Designing a minibinder against Aim29

The target is Altered inheritance rate of mitochondria protein 29 (Aim29), from Saccharomycetales.

Target sequence: MSAPVDYDQNEPLTSTLRPQTNAILTIRIIKSFPYRSIKNHVLKDVDLVNTTAGDLLEQIKTLIKTTSALRPYRTTEFDTLKIYTKAHGSKTMNLVINFEHDDDWIMSDLSRTLADYGVENETEISVFNREAYEEFKKNPEEKW

Starting binder sequence: SAAERYMESLSDDDLLRLLYRMRDFFARRPGKDARDAVAWLQEAINLVQAGRRREAIEIAVEYYGQLSQ

The two are predicted to dock like this:
């Protein structure tokens, strides 16, 4: 339970800080890159130290199978997780995902923990189909 | 969402007309994303016709925003 900590002088109540074992993540579920079809979902109480990338991927697949509003997302094979960071600056609607850092931010080793990948509280993670991602990179309409 | 509120305000006939327009839009496009959209919008049409318009709108809202892009 979080206390109503509203002000700087009240920050000594560090009990509202989230440890790595009880983090909040935003999952950016991307069905289509060309159509910018994306839904955000907040996962709470995530244990970053003990949850592997594979564990997370399976949780997300289960979420999609069991959430009524995500029915149109059930015909996409979600096989890839990538850490998302926003570029600093303008927040125009032109990017659904950045193409940079595939070597570092794609979680290709599903046995590694989220903490080992550098995931922190409030990190945003994109989930998508790798083949569709690579196709989009070849001929993106936007990057503006 | 604004799209959901709009669709909820429509008569069944007007909702069906919208769903057919959306389906036809995607039917003219190539690729898996467009084929999936056609299939899901057909399911939404079937749901309206079966009296299950709330479920139809849950599906359709996904594709309404794509039309406005």
């Amino acid at each position: 339970m979080s206390a109503p900590v509203d002000y700087d002088q009240n920050e000594p109540l560090t009990s509202t800080l989230r440890p790595q074992t009880n983090a909040i993540l935003t999952i950016r579920i991307i069905k289509s890159f060309p159509y910018r079809s994306i839904k955000n979902h907040v996962l709470k109480d995530v244990d970053l130290v003990n949850t592997t990338a594979g564990d997370l991927l399976e949780q997300i697949k289960t979420l999609i199978k069991t959430t009524s509003a995500l029915r149109p997302y059930r015909t996409t094979e979600f096989d890839t997780l990538k850490i998302y960071t926003k570029a600093h600056g303008s927040k125009t609607m032109n990017l659904v995902i950045n193409f940079e850092h595939d070597d570092d931010w794609i979680m290709s080793d599903l046995s590694r923990t989220l903490a080992d990948y550098g995931v922190e509280n409030e990190t945003e993670i994109s989930v998508f189909n790798r083949e569709a991602y690579e196709e989009f990179k070849k001929n993106p309409e936007e990057k503006w | 969402s604004a799209a959901e509120r709009y669709m909820e305000s429509l008569s069944d006939d007007d909702l069906l007309r919208l769903l057919y327009r959306m389906r036809d839009f995607f039917a003219r496009r190539p690729g898996k994303d467009a084929r999936d959209a056609v299939a899901w919008l057909q399911e939404a049409i079937n749901l309206v016709q079966a009296g299950r318009r709330r479920e139809a709108i849950e599906i359709a809202v996904e594709y309404y925003g794509q039309l406005s892009q």

The binder is a helical protein of 69 residues that meets the target mostly through its third and fourth helices. On the target, the site includes a loop carrying Y35, strand residues K31, S32, S37 and K39, and a stretch running from S68 through the helical R71, P72 and Y73 to T75. It offers positive charges, hydroxyl groups and rings to pack against.

All structures and outcomes here are computed predictions, and none has been tested by experiment. Each variant is made from the baseline, the best design so far, which at first is the starting binder.

Does predicted binding go up, go down or stay flat after D33→L and D36→T?

Result: Down, by a lot. In the baseline, these third-helix aspartates hydrogen bond to the target, D33 to S32 and D36 to T75, and D33 also rests against target Y35. The variant cannot be placed reliably on the target. Lost hydrogen bonds are a plausible cause, though the effects of the two edits cannot be separated. Both aspartates stay.

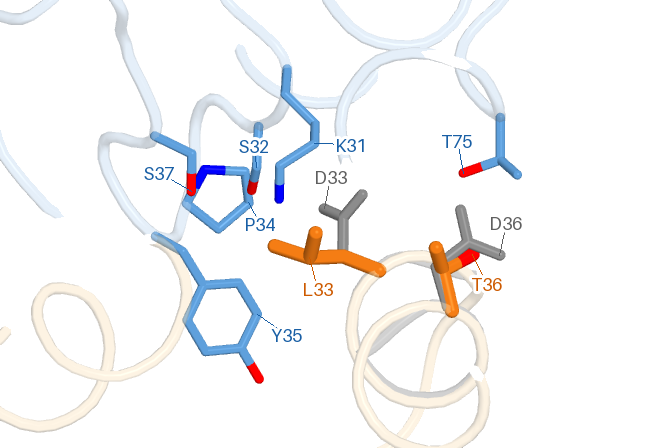
D33→L and D36→T laid onto the baseline pose near target S32, Y35 and T75, with old side chains gray, new ones orange and target residues blue. The close-ups each come from a single predicted structure, whose polar contacts are dashed; a bond that most other predictions lack is treated as absent in the text.

Would D13→E with Q66→M give the target a stronger partner than the baseline?

Result: Yes, a stronger one is predicted. Binder position 13, in the second helix, has no lasting contact with the target before or after. In the fourth helix, M66 gives up the glutamine's hydrogen bond to target S37 but still lies against target Y35. A nonpolar side chain may suit that ring better, although D13→E could also contribute. Both edits enter the baseline.

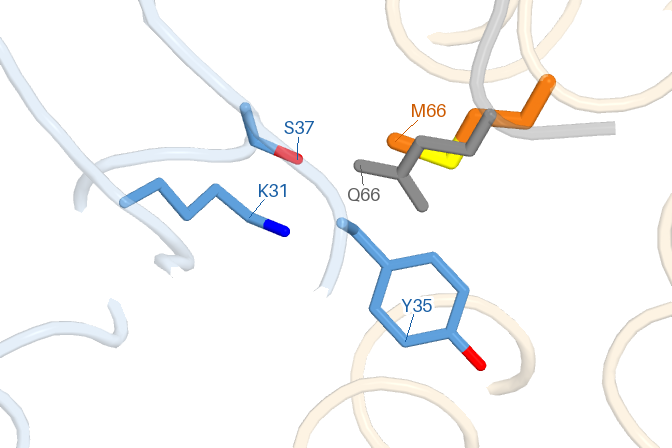
Q66→M beside target K31, Y35 and S37.

Does D33→W help or harm binding?

Result: It harms predicted binding severely, and is dropped. The binder's D33 hydrogen bonds to target S32 while touching target Y35, but with tryptophan no dependable bound arrangement emerges. Even beside an aromatic ring, this spot seems to need a small hydrogen bond acceptor.

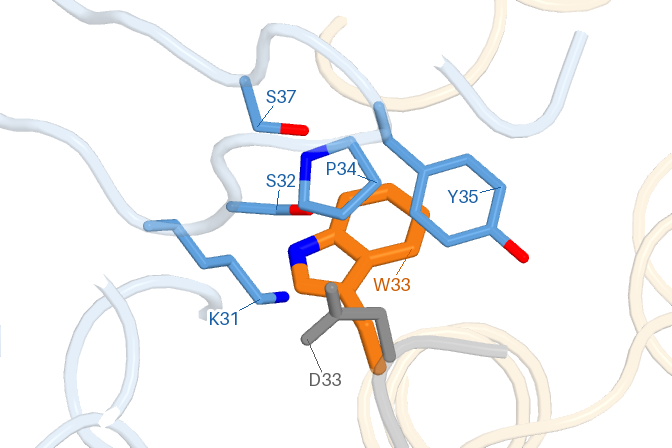
D33→W near target S32, P34 and Y35.

Which binds more tightly, the M7→L variant or the baseline?

Result: The variant is predicted to, and it becomes the baseline. Neither methionine nor leucine at this first-helix position holds a contact with the target. Elsewhere, binder L67 now settles against target W144. Leucine may adjust how the binder's helices fit together, but the contacts do not directly explain the gain.

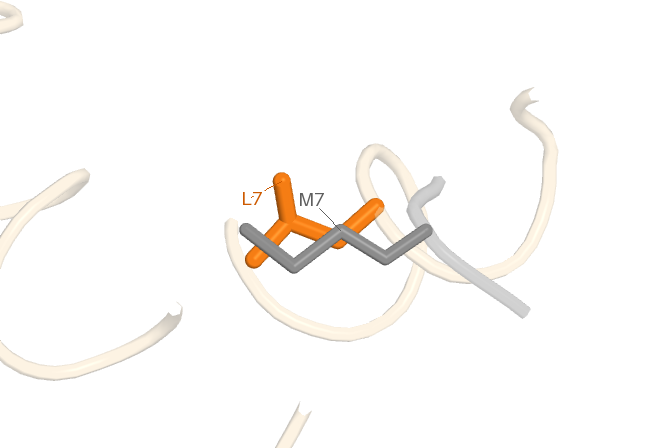
M7→L, with no target residue close enough to be drawn.

Is binding up, down or flat after E62→N?

Result: Sharply down in the prediction, so E62 stays. From the fourth helix, the glutamate forms a salt bridge with target K39, hydrogen bonds to target Y73 and lies against target P72 and Y73. The shorter, neutral asparagine manages only a hydrogen bond to K39. Both reach and charge probably matter, and new packing by binder M66 and Q69 does not make up the loss.

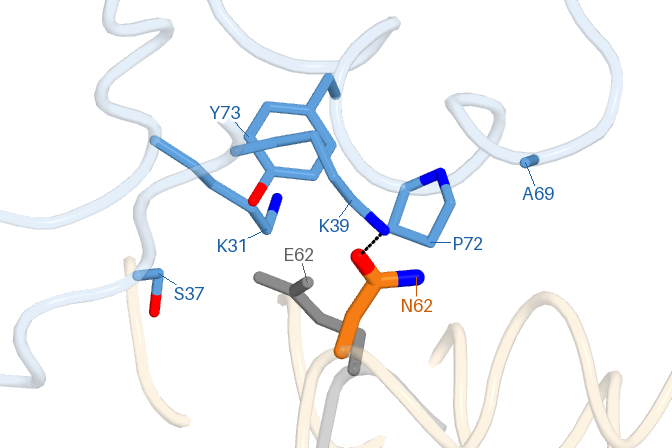
E62→N among target K39, P72 and Y73.

Does E55→Q make the binder a stronger partner for the target?

Result: No, an equivalent one is predicted, and the baseline stands. E55, in the fourth helix, pairs with target R71 in a salt bridge, whereas glutamine only grazes that arginine. The bridge apparently adds little, as often happens where water competes for both charges.

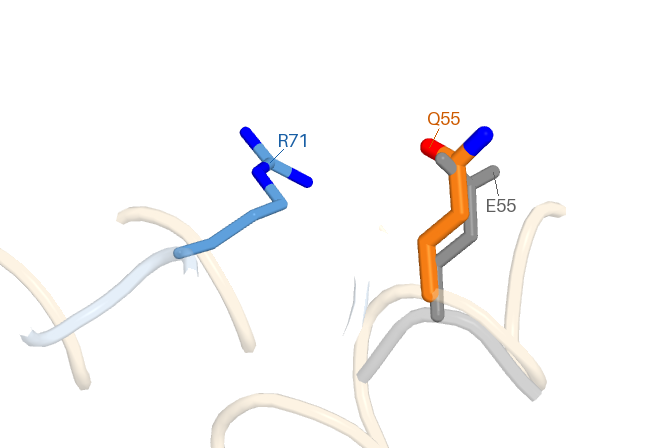
E55→Q next to target R71.

Put plainly, does reversing that charge with E55→K help or harm?

Result: Neither, really; predicted binding is about the same, and E55 is retained. The lysine puts a positive charge near target R71, but it also packs against that residue, makes a backbone hydrogen bond with it and hydrogen bonds to target S68. These contacts, with new ones from binder K32, E58 and Q69, may offset the repulsion.

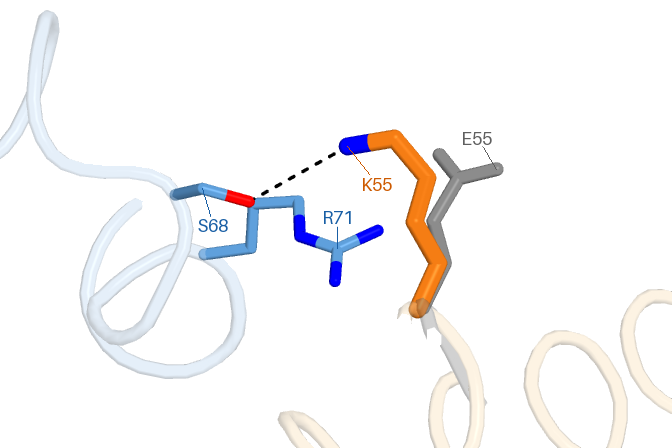
E55→K with target S68 and R71.

Compare the variant carrying A34→I and Q69→K with the baseline: which holds the target more tightly?

Result: The baseline, by a wide predicted margin. In the third helix, I34 presses on target Y35, which alanine hardly reaches, and at the binder's tail K69 hydrogen bonds to the backbone of target R36. However, binder F26 and R29 stop packing against Y35, and binder E62 loses its salt bridge to target K39. The bulkier isoleucine may displace its neighbours, but neither edit can be blamed alone.

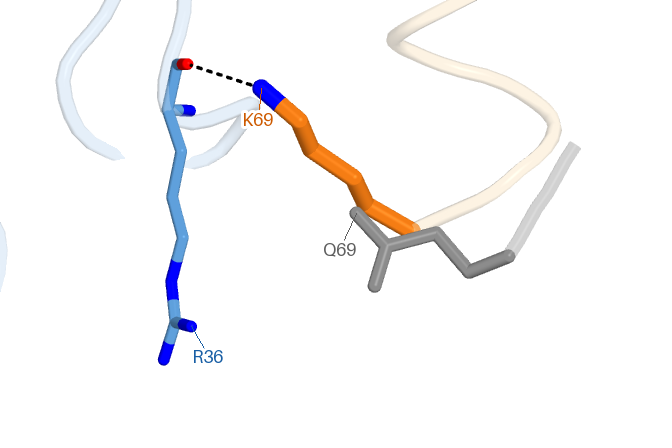
Q69→K beside target R36.

Does binding rise, fall or hold steady with D36→K?

Result: It is predicted to fall steeply, and the edit is discarded. In this baseline, binder D36 makes a salt bridge with target K31 as well as its hydrogen bond to target T75. The lysine variant finds no convincing position on the target, plausibly because a longer, positive side chain now faces K31.

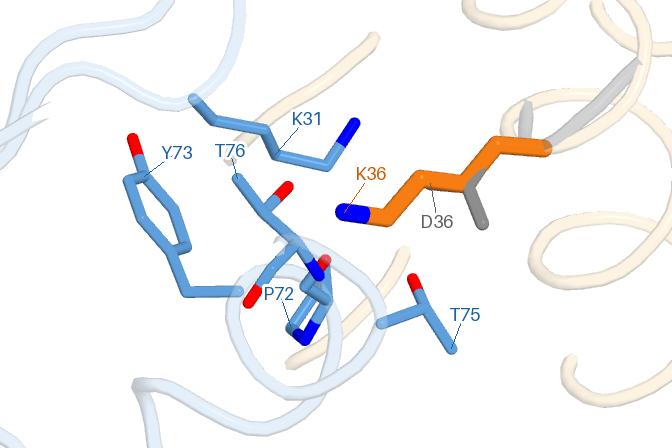
D36→K laid onto the baseline pose near target K31 and T75.

Could D33→T with E55→W give the target a stronger partner?

Result: No, a far weaker one is predicted. The edits remove the aspartate that meets target S32 and Y35 and the glutamate that pairs with target R71, and the resulting complex is too uncertain to read. The earlier single edits make binder position 33 the likelier cause, though a bulky tryptophan at 55 may also cost something. Neither is kept.

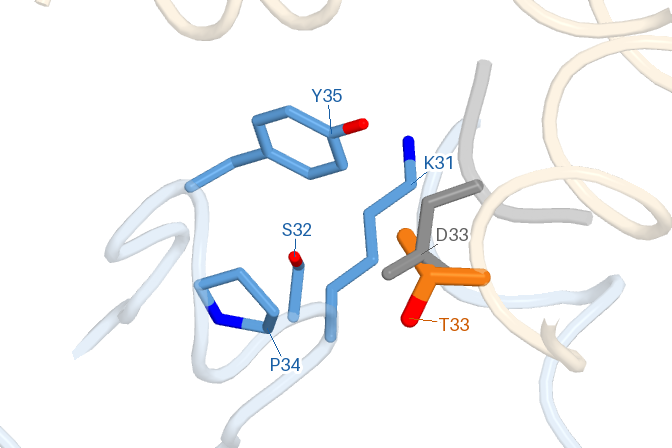
D33→T near target S32 and Y35.

Is E62→M a help or a harm to binding?

Result: A large harm, as modelled, so E62 remains. Methionine still packs against target P72 and Y73, and reaches target K31 and S37, but it cannot form the salt bridge to K39 or keep the hydrogen bond to Y73. Binder Y63 and L67 also lose packing contacts. Taken with the asparagine variant, this suggests that filling the space is not enough without the carboxylate.

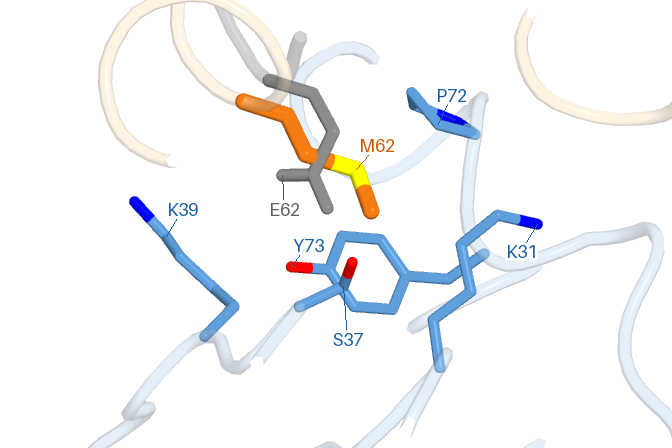
E62→M among target K31, S37, K39, P72 and Y73.

Which is the tighter binder, the baseline or a variant with W40→F and M66→Q?

Result: The baseline, according to the prediction. In the third helix, F40 covers target R71, P72 and T75 as tryptophan does, but it lacks the ring NH and loses the hydrogen bond to T75. Q66 trades packing against target Y35 for a hydrogen bond to target S37. The salt bridge from binder D36 to target K31 also goes. Either edit could account for the decline.

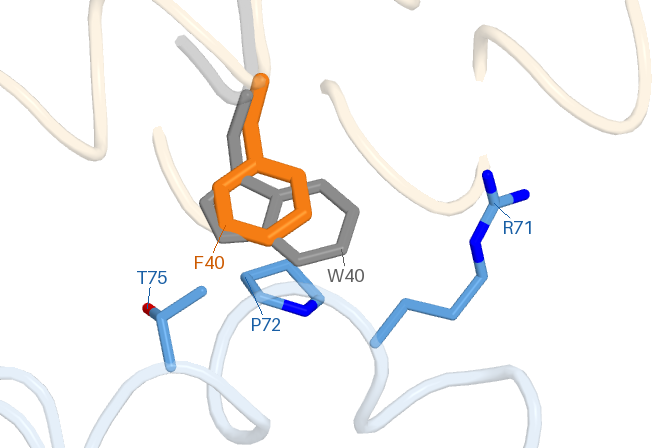
W40→F against target R71, P72 and T75.

Up, down or flat: where does binding go after R29→K and L67→P?

Result: Flat in the prediction, leaving the baseline unchanged. From a binder loop, R29 lies against target Y35 and W144 and hydrogen bonds to Y35 and the backbone of target K143. Lysine only brushes the two rings, and P67, at the end of the fourth helix, largely loses the leucine's contact with W144. Binder F26 now meets W144, which may compensate, and a proline so near the chain's end has little helix to disrupt.

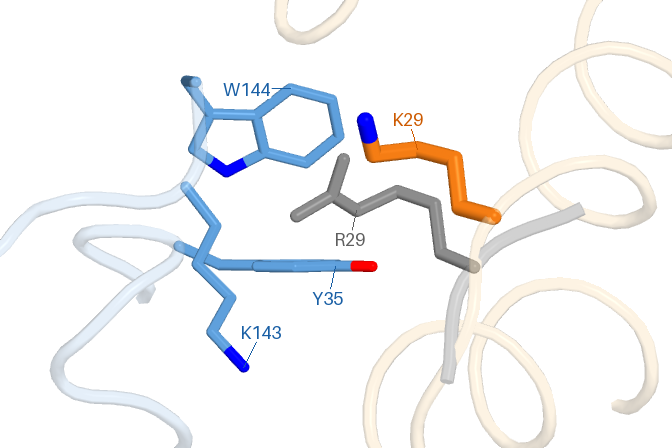
R29→K, from the paired variant, near target Y35, K143 and W144.

Does R29→K alone offer the target a stronger partner?

Result: No, the two are computed to be about equal, and R29 stays. The lysine again makes only glancing contact with target Y35 and W144, while binder F26 picks up W144. The arginine's contacts thus seem replaceable, and the proline in the previous variant appears to make little difference.

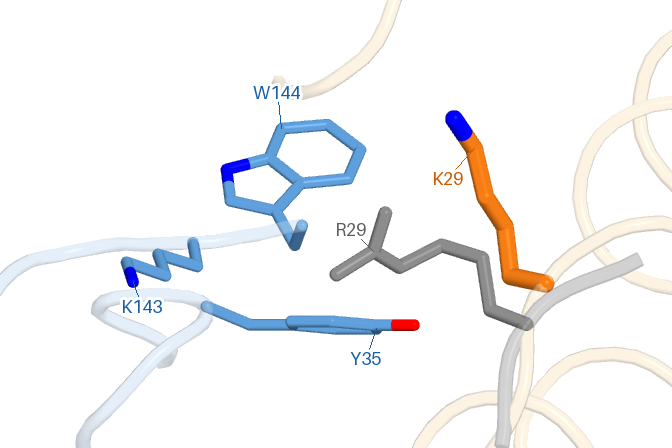
R29→K alone, near target Y35, K143 and W144.

Do F25→L and W40→Q together help or harm?

Result: They greatly harm predicted binding, and both are dropped. In the second helix, F25 leans on target W144, whereas leucine keeps no regular contact. Q40 hydrogen bonds to target T75 and the backbone of target P72 and still touches P72, but it loses the tryptophan's packing against R71 and T75. Lost aromatic surface is a reasonable explanation, though each edit's share is unknown.

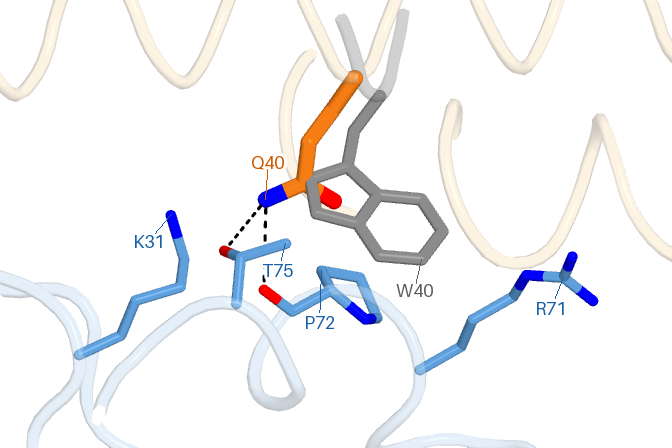
W40→Q beside target R71, P72 and T75.

Set the variant with D36→W and Y63→Q beside the baseline: which binds more tightly?

Result: The baseline is expected to, by far. Its D36 links target K31 and T75, while its Y63, in the fourth helix, hydrogen bonds to K31 and rests on target P72. The variant has no trustworthy placement. That fits a need for aspartate at 36, but losing the tyrosine may matter too.

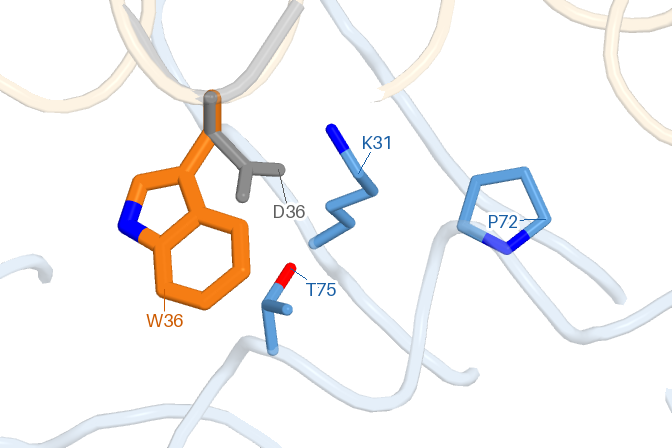
D36→W laid onto the baseline pose near target K31, P72 and T75.

After A34→S and W40→D, is binding higher, lower or level?

Result: Much lower, as predicted, and neither edit is carried forward. Binder A34 only skims target Y35, while W40 spreads across target R71, P72 and T75. The variant's contacts cannot be established with confidence. Replacing a broad ring with a small charged group seems the likelier cause, even with an arginine nearby, although the serine is not tested alone.

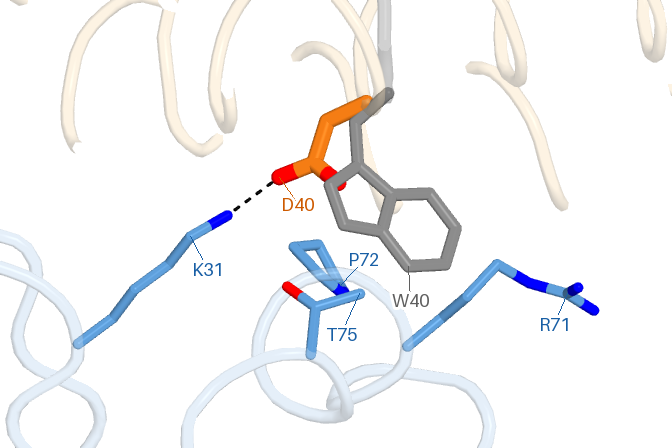
W40→D near target R71, P72 and T75.

Would the target find a stronger partner in the M66→V variant?

Result: Yes, predicted binding improves, and V66 joins the baseline. Methionine packs against target Y35, while valine meets both Y35 and target W144. Around it, binder F26 gains packing against W144, binder A34 gains a backbone hydrogen bond to Y35, and binder R29 leaves Y35 and hydrogen bonds to the backbone of W144. The compact, branched side chain may let the two target rings sit more snugly against the binder.

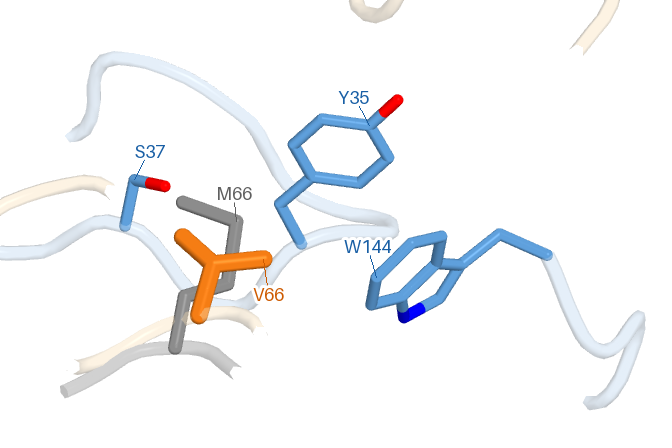
M66→V with target Y35, S37 and W144.

Does E55→R help the binder or harm it?

Result: It does great harm to predicted binding, so E55 stays. Arginine keeps packing against target R71 and makes a backbone hydrogen bond with it, but like charges replace the salt bridge. Binder R29 and A34 lose their new hydrogen bonds, and binder D36 loses its bridge to target K31. Repulsion alone is an incomplete explanation, since lysine is tolerated here on the earlier baseline. The arginine's larger head group, or the altered fit around V66, may make the difference.

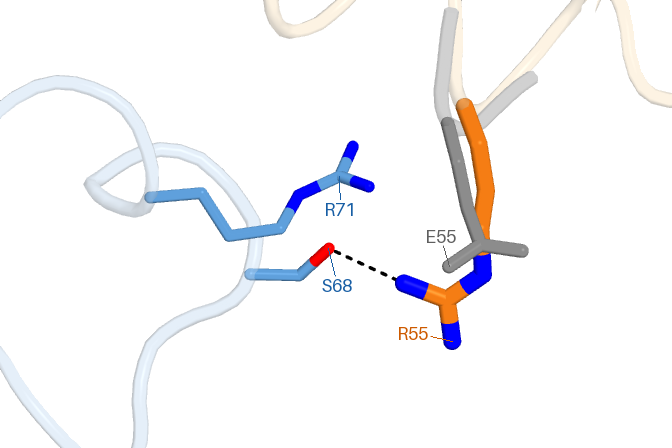
E55→R beside target S68 and R71.

The best design overall carries M7→L, D13→E and Q66→V, the last reached by way of methionine. It is predicted to bind far better than the starting binder, and its interface is modelled with confidence.

Final binder sequence: SAAERYLESLSDEDLLRLLYRMRDFFARRPGKDARDAVAWLQEAINLVQAGRRREAIEIAVEYYGVLSQ

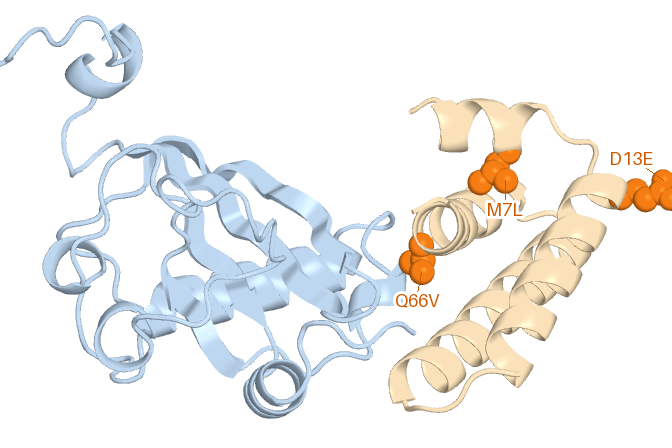
The whole final complex, with the target pale blue, the binder pale orange and the side chains that differ from the start as orange spheres.

The predictions favor a binder with three well-placed acidic side chains: D33 for target S32 and Y35, D36 for target K31 and T75, and the longer E62 for target K39, S37 and Y73. Every variant that replaces one of them fares far worse. They also favor tryptophan at binder position 40, across target R71, P72 and T75, though that evidence comes only from paired edits.

Against target Y35 and W144, the predictions favor a compact nonpolar residue at binder position 66, with valine the best of those tried, set among F25, F26, L67 and a small A34. Away from the interface, they prefer leucine to methionine at position 7. On the baseline where they are tried, lysine at 29, proline at 67 alongside it, and glutamine or lysine at 55 are tolerated without gain. The changes to avoid are replacing any of the three acids, putting arginine at 55 and, less certainly, shrinking W40 or adding bulk at 34.